# A nanobody against the tail of ubiquitin-related modifier 1

The last residue of ubiquitin-related modifier 1 from Verticillium is a glycine, which ends the chain with no side chain to grip. The site considered here takes in this C-terminal tail, neighbouring loops and a patch of nonpolar helical residues. The binder is a nanobody (VHH), numbered sequentially along its chain. All structures and outcomes below are model predictions, plausible but untested by experiment.

Target sequence: MEETSLTVEFSGGLEMLFEDQRKHAVSIPSRSEDGQPATIAHLIDHLCKNVMKDSRKELFVLDDHIRPGILVLINDADWELEGEEAYELKAGDNILFVSTLHGG

Starting nanobody: QVQLVESGGGLVQPGGSLRLSCAASGFTFSLSNMNWYRQVPGQGLEWVTSINAFGLTEYADSVKGRFTVSRDNPKSTVSLQMNSLKPEDTGVYYCMAITFYRTIEKHWGQGTQVTVSS

Predicted structure:
Amino acid sequence: MEETSLTVEFSGGLEMLFEDQRKHAVSIPSRSEDGQPATIAHLIDHLCKNVMKDSRKELFVLDDHIRPGILVLINDADWELEGEEAYELKAGDNILFVSTLHGG
Amino acid sequence: QVQLVESGGGLVQPGGSLRLSCAASGFTFSLSNMNWYRQVPGQGLEWVTSINAFGLTEYADSVKGRFTVSRDNPKSTVSLQMNSLKPEDTGVYYCMAITFYRTIEKHWGQGTQVTVSS
Repeated sequence: MEETSLTVEFSGGLEMLFEDQRKHAVSIPSRSEDGQPATIAHLIDHLCKNVMKDSRKELFVLDDHIRPGILVLINDADWELEGEEAYELKAGDNILFVSTLHGG
Repeated sequence: QVQLVESGGGLVQPGGSLRLSCAASGFTFSLSNMNWYRQVPGQGLEWVTSINAFGLTEYADSVKGRFTVSRDNPKSTVSLQMNSLKPEDTGVYYCMAITFYRTIEKHWGQGTQVTVSS
């Protein structure tokens, strides 16, 4: 069974949902149940089910999507430039989730 | 509908203290980022402090060490404890909420007057 190894980081208080740890080594199956390559959407689901240790899921996701006010960086690039939830994960990727402090 | 109501302003001598409160309604307070701004006479609107949904705080350099922001999610309130007040802290203090339900929106209160004068 092949897995993809990633680094996942949380900032802006999100680390509280994940044992107060900023940096996590995460391995997930390289393919989803339907045989497609694993994506950020699959990572988000995995994080909620297997990594999150806090019951306040609503601080991270809304309707199975990252809630507004959380920035997602894929290897230091805004995920909007990389395809958002549909981005196909690659071994060694660094995925950073940041909850904003103030907007302006 | 969203409402923010500030209270606790008043007249205080230099070196004194005040505690401002902001009562929130009409949105999911626990998922919001809360902010204090002030309008100082002869100056524009100035950011004072922020507290996000996780309780992380940030302060303007001019108030660090003197002001403390806190939130009480069950009561839907954010508070600003202001110590060692100076005449330059005089102004109208506004509560501002950033809400993250479906879209990102900013909502402002009506303000409360703080006057630091002998």

At the outset, the binder's CDR1 places L31 against target E58 and L59, while N33 hydrogen-bonds to the tail's backbone. In CDR2, N52 bonds to the backbone of target G12, L56 rests on target G12 and G13, and F54 lies in the nonpolar patch. CDR3 reaches the tail and the loop around target P68. Every substitution is made in the binder and compared with the current lead, initially this starting design.

## Step 1: I98G

I98G, in CDR3, is predicted to be neutral. The isoleucine packs against target H102 and G103, whereas glycine only grazes G103 and G104. Binder I104 gains contact with target P68, and binder Y101 leaves target L62. Bulk at position 98 seems dispensable, but the starting design remains the current lead.

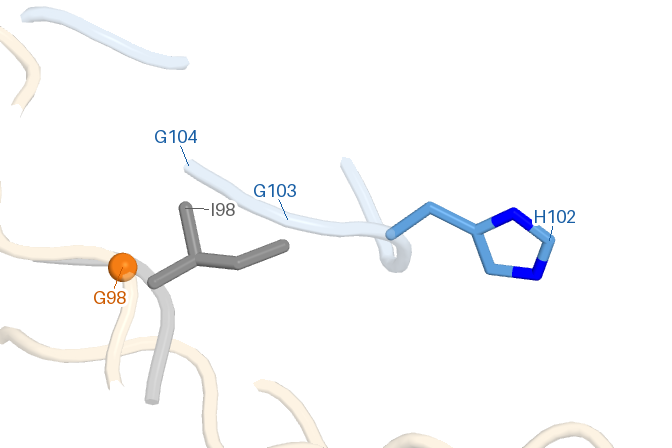
I98G near target H102, G103 and G104, with the old side chain in gray, the new one in orange and target residues in blue. In every panel, a dashed line is a polar contact in that particular model; the text goes by what most predictions agree on, which may be fewer bonds.

## Step 2: F100D

With F100D, the design scores far below the current lead. The CDR3 phenylalanine lies over target P68 and G69, and the aspartate variant cannot be placed reliably. Proline and glycine offer a surface suited to a flat ring, and probably little compensation for stripping water from a carboxylate. F100 stays.

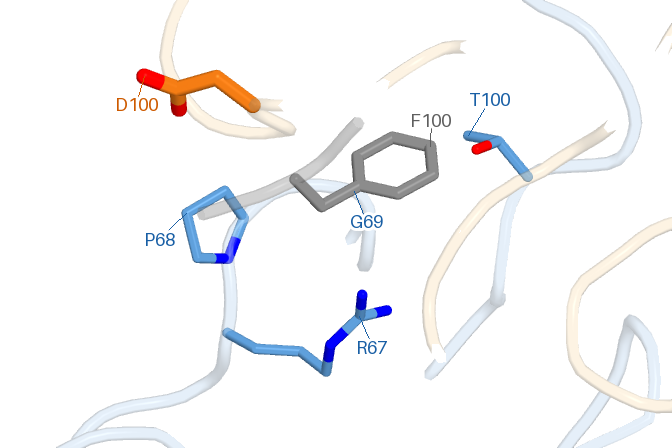
F100D, laid onto the earlier design's pose, beside target R67, P68, G69 and T100.

## Step 3: K106R

K106R ranks about level with the current lead. The CDR3 lysine has no lasting contact with the target, while arginine hydrogen-bonds to the backbone of target G103. A bond between a flexible side chain and a chain end may only repay the cost of ordering them. The substitution is not kept.

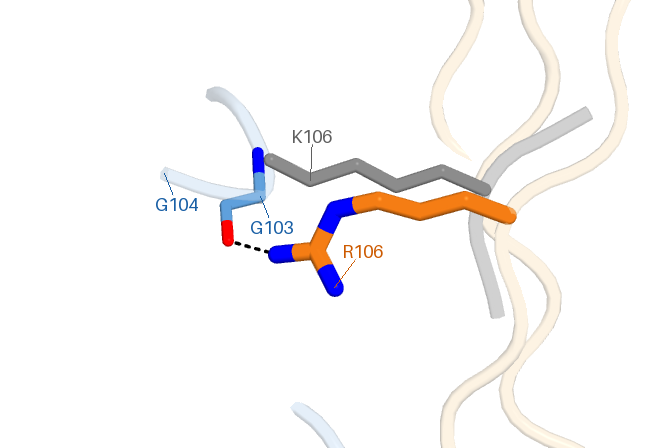
K106R beside target G103 and G104.

## Step 4: S50H and R102Y

Together, S50H in CDR2 and R102Y in CDR3 are predicted to be neutral. Both turn glancing contacts into packing, the histidine on target H102 and the tyrosine on target L62, and the pose shifts.

Binder L31 reaches target R67, N33 packs on target L101, and N35 bonds to the backbone of target G103. In exchange, binder N33 loses its bond to target T100, W47 leaves target H102, and N52 leaves target L101. Gains and losses appear to cancel, and the current lead stands.

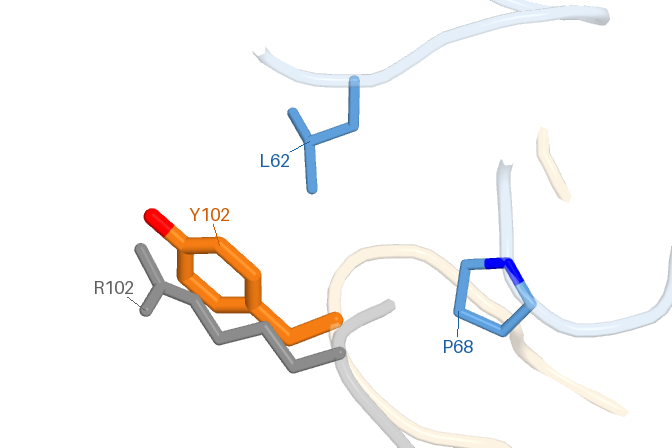
R102Y with target L62 and P68.

## Step 5: N52K

The predicted effect of N52K is strongly negative. This CDR2 asparagine bonds to the backbone of target G12 and packs against target L101; with lysine, no dependable binding arrangement emerges. A short amide can meet a backbone at close range, where a long, charged chain probably does not fit. N52 is retained.

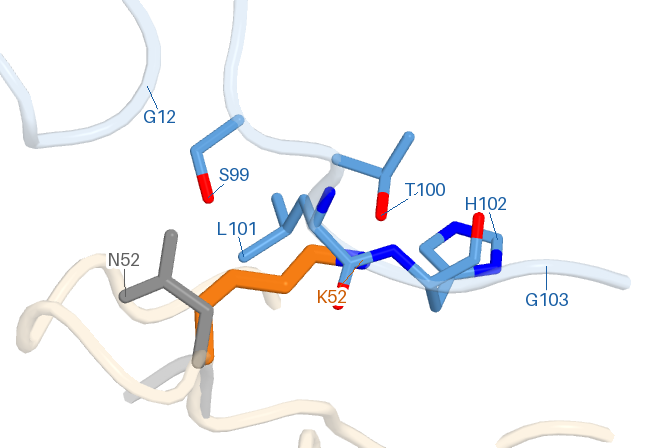
N52K, laid onto the earlier design's pose, with target G12 and tail residues S99 to G103.

## Step 6: F54H and E58Y

The CDR2 pair F54H and E58Y ranks far worse, and is set aside. In the current lead, F54 nestles among target G13, L14, M16, L17, L59 and S99, and binder E58 packs on target L101. The variant's position on the target is uncertain. A smaller, more polar histidine would plausibly suit that greasy patch poorly, but its effect cannot be separated from the tyrosine's.

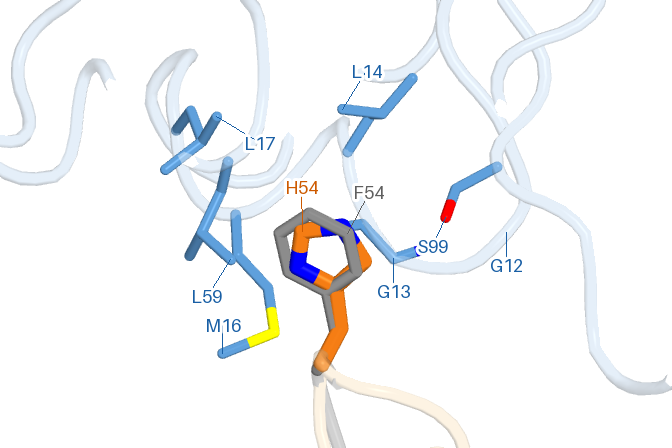
F54H, laid onto the earlier design's pose, among target G13, L14, M16, L17, L59 and S99.

## Step 7: N33F

N33F is predicted to be highly deleterious. The CDR1 asparagine hydrogen-bonds to the backbone of target T100 and L101, and the model finds no convincing placement for the variant. Phenylalanine cannot make those bonds, and its ring may crowd the tail as well. The current lead keeps N33.

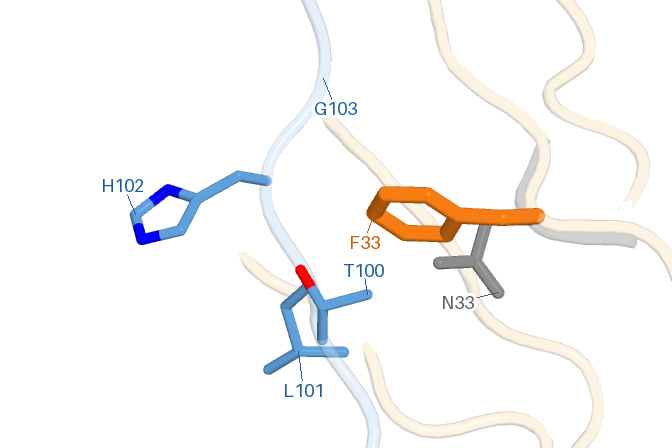
N33F beside target T100, L101, H102 and G103.

## Step 8: L31V and I98T

With L31V in CDR1 and I98T in CDR3, the nanobody is predicted to bind more tightly. Valine keeps the leucine's contact with target L59 and exchanges target E58 for R67. Threonine gives up the isoleucine's packing on target H102, but stays against G103 and hydrogen-bonds to its backbone.

Binder N35 also bonds to that backbone, while N33 trades its bond to target L101 for another to T100. Small polar groups seem well matched to a glycine-ended tail, though neither substitution can be credited alone. This variant becomes the current lead.

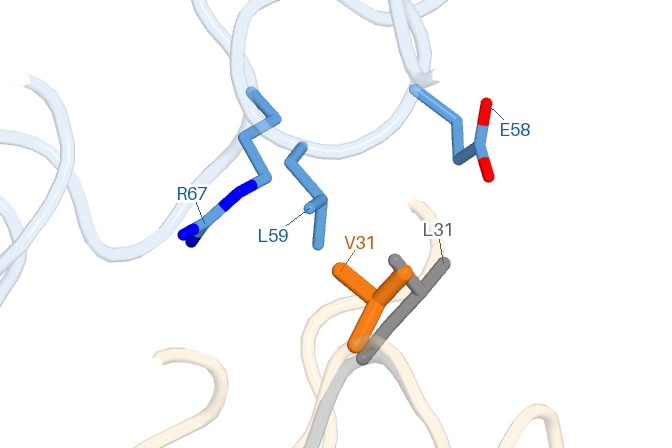
L31V beside target E58, L59 and R67.

## Step 9: R102Q

R102Q scores below the current lead. The arginine only brushes target L62 and P68, and glutamine retains just the light touch on L62. Further away, binder N35 loses its bond to target G103. The local contacts hardly explain the decline, which may be indirect. R102 stays.

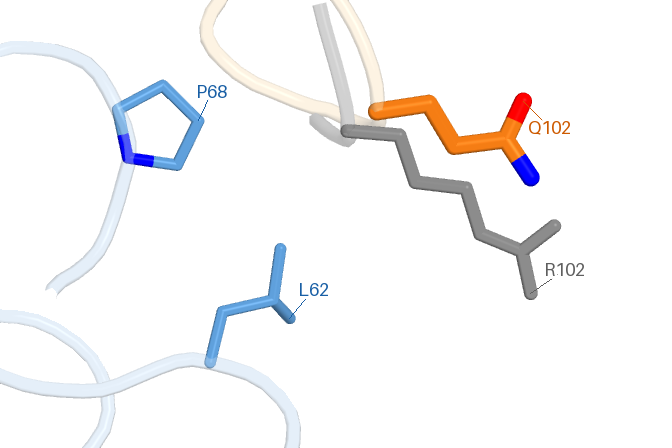
R102Q near target L62 and P68.

## Step 10: E58L

For E58L, the predicted effect is negative. In the current lead, binder E58 packs on target L101 and H102 and hydrogen-bonds to the histidine. Leucine keeps only the L101 contact; binder V31 also leaves target R67, and N35 loses its bond to target G103. A polar tip may be more useful beside this part of the tail than a purely nonpolar one, and the glutamate is retained.

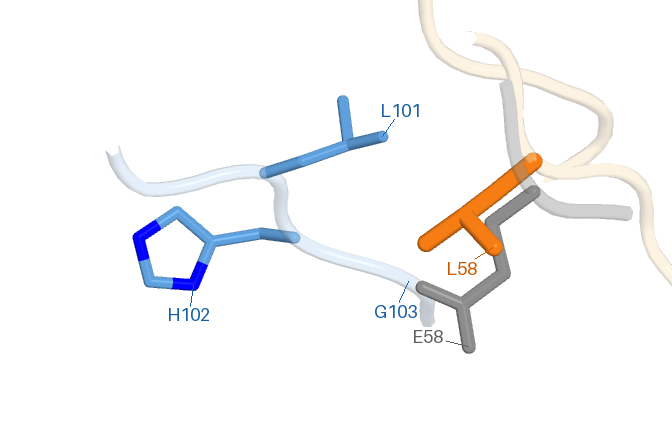
Binder E58L with target L101, H102 and G103.

## Step 11: A53L

A53L, in CDR2, is predicted to be beneficial. Alanine scarcely reaches target L59, whereas leucine packs against target R67, whose long stem offers a nonpolar surface despite its charged end. That fit apparently outweighs the losses: binder V31 comes away from target L59 and R67, and binder E58 no longer bonds to target H102. The variant is the new current lead.

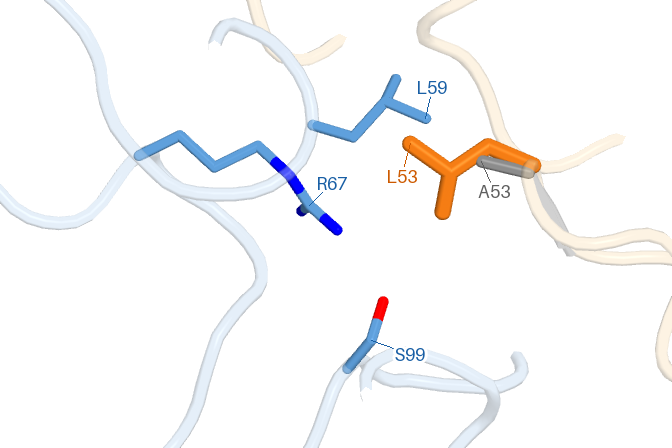
A53L with target L59, R67 and S99.

## Step 12: L53Y

L53Y ranks worse than the current lead. Tyrosine abandons the leucine's contact with target R67 to pack on target L59 and bond to its backbone, while binder V31 returns to R67. The added hydrogen bond brings no net benefit, perhaps because a rigid ring fits this space less well. L53 stays.

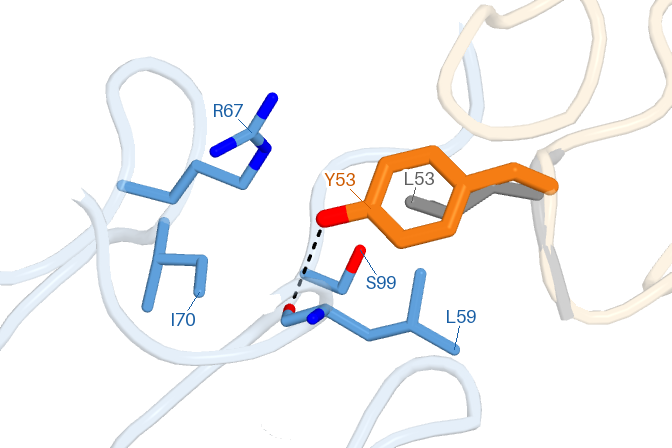
L53Y among target L59, R67, I70 and S99.

## Step 13: I104Y

I104Y, in CDR3, is predicted to weaken binding. Isoleucine skims target P68 and G69; tyrosine instead bonds to the backbone of target G103 and packs on G104. Binder N33 and E58 also gain hydrogen bonds to target H102, with E58 packing against it too. These added contacts do not account for the poorer result, and the substitution is dropped.

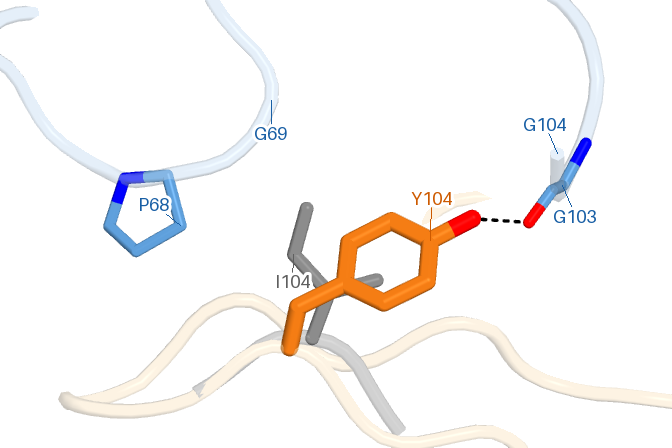
I104Y with target P68, G69, G103 and G104.

## Step 14: T57V

T57V scores about the same as the current lead. The two side chains are similar in shape, and each makes only marginal contact with target L101. The hydroxyl at this CDR2 position seems to matter little, and the current lead is unchanged.

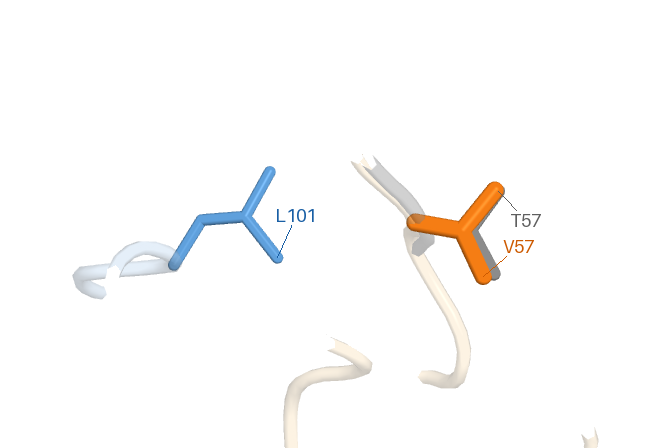
T57V near target L101.

## Step 15: N52T and L53T

Combining N52T and L53T gives a design that ranks far worse, with no trustworthy pose. In the current lead, N52 bridges the backbones of target G12 and T100 and packs on L101, while L53 rests on target R67. Threonine may be too short for either role. The damage cannot be apportioned, although it agrees with the sensitivity of position 52 in step 5. Neither substitution is kept.

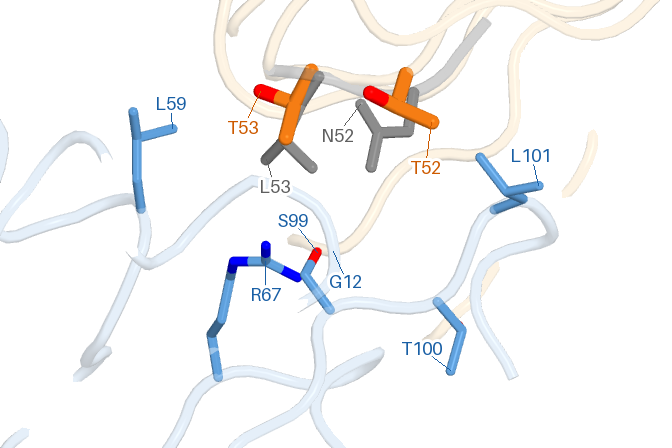
N52T and L53T with target G12, L59, R67, T100 and L101.

## Step 16: L53I and F100L

L53I with F100L is predicted to bind more weakly. Isoleucine packs on target L59 in place of R67. Leucine at position 100 replaces the ring's packing on target P68 and G69 with faint contacts along that loop and the tail. Binder E58 regains its bond to target H102. Either change in shape could be responsible, and the current lead stands.

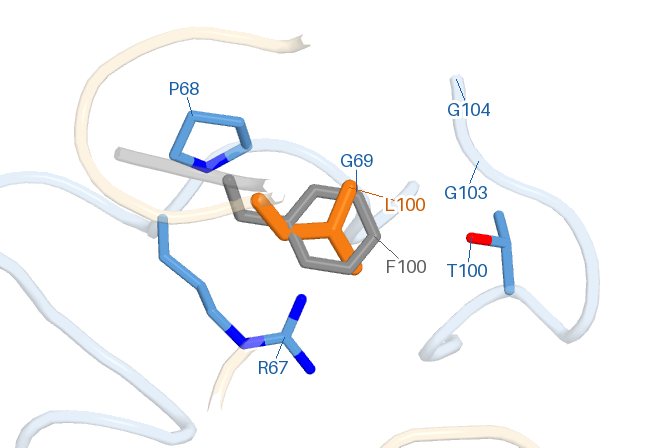
F100L near target R67, P68, G69, G103 and G104.

## Step 17: L53F and R102Y

The pair L53F and R102Y scores far below the current lead, and is discarded. Phenylalanine keeps the contact with target R67 and adds L59. Tyrosine, going beyond the arginine's light contacts, packs on target L62 and bonds to D63. Binder V31 reaches target R67 and L56 reaches target L101, which binder E58 leaves.

The contacts give no clear reason for so large a fall. Step 12 casts suspicion on a ring at position 53, but neither substitution is isolated here.

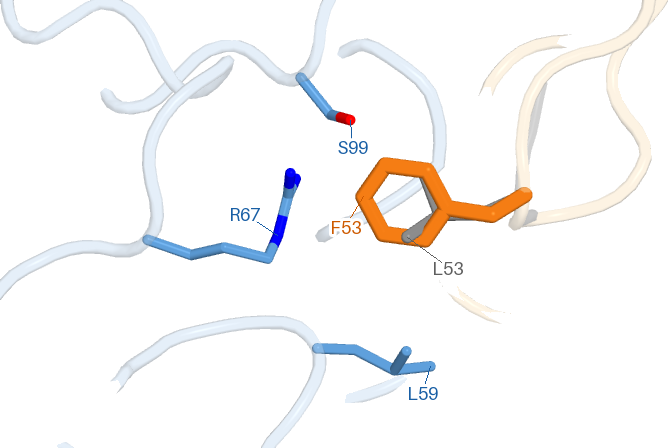
L53F beside target L59, R67 and S99.

## Step 18: F100I

F100I is predicted to be strongly deleterious. Isoleucine packs on target R67 and P68 but gives up the phenylalanine's contact with G69. Binder L56 leaves target G13, while binder E58 bonds to target H102 again. Considered alongside the aspartate and leucine variants, this suggests that position 100 needs a broad, flat face as well as nonpolar character. F100 stays.

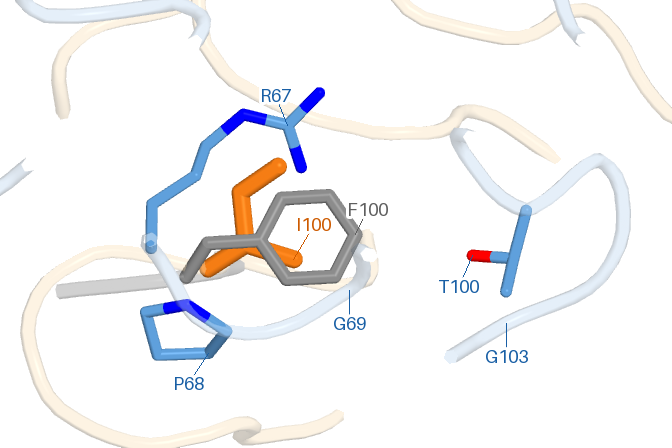
F100I with target R67, P68, G69, T100 and G103.

## The final design

The best design is that of step 11, carrying L31V, A53L and I98T. It ranks far better than the starting nanobody, and its interface is predicted with moderate confidence.

Final nanobody: QVQLVESGGGLVQPGGSLRLSCAASGFTFSVSNMNWYRQVPGQGLEWVTSINLFGLTEYADSVKGRFTVSRDNPKSTVSLQMNSLKPEDTGVYYCMATTFYRTIEKHWGQGTQVTVSS

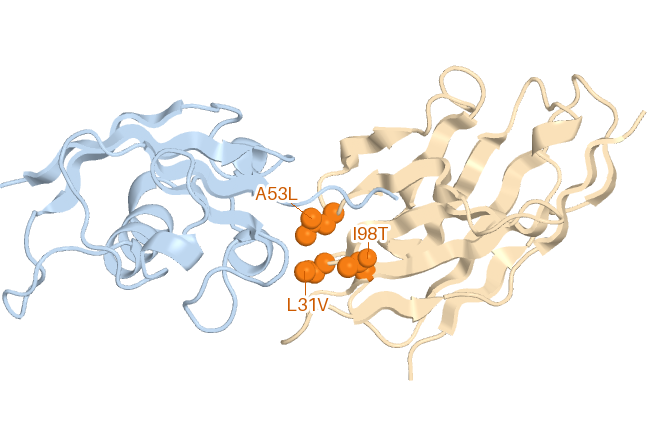
The final complex, with the target in pale blue, the binder in pale orange and the side chains that differ from the start as orange spheres.

## What this target wants from a binder

The predictions favor short amides where the tail begins: binder N33 bonds to target T100, and N52 links the backbones of target G12 and T100. Nonpolar packing surrounds them, with binder F54 in the patch around target L14, M16, L17 and L59, L56 over target G12 and G13, and the ring of F100 across target P68 and G69. Leucine is the preferred residue among those tried at binder position 53, where it meets target R67.

The predictions also favor keeping binder E58, beside target L101, and R102. Binder V31 and T98 are supported only as a pair, while positions 57 and 106 tolerate conservative changes.

They weigh against bulk or charge in place of the two asparagines, a charged or branched residue at position 100, and aromatic rings at positions 53 and 104. Extra hydrogen bonds to the tail's last residues do not by themselves predict tighter binding.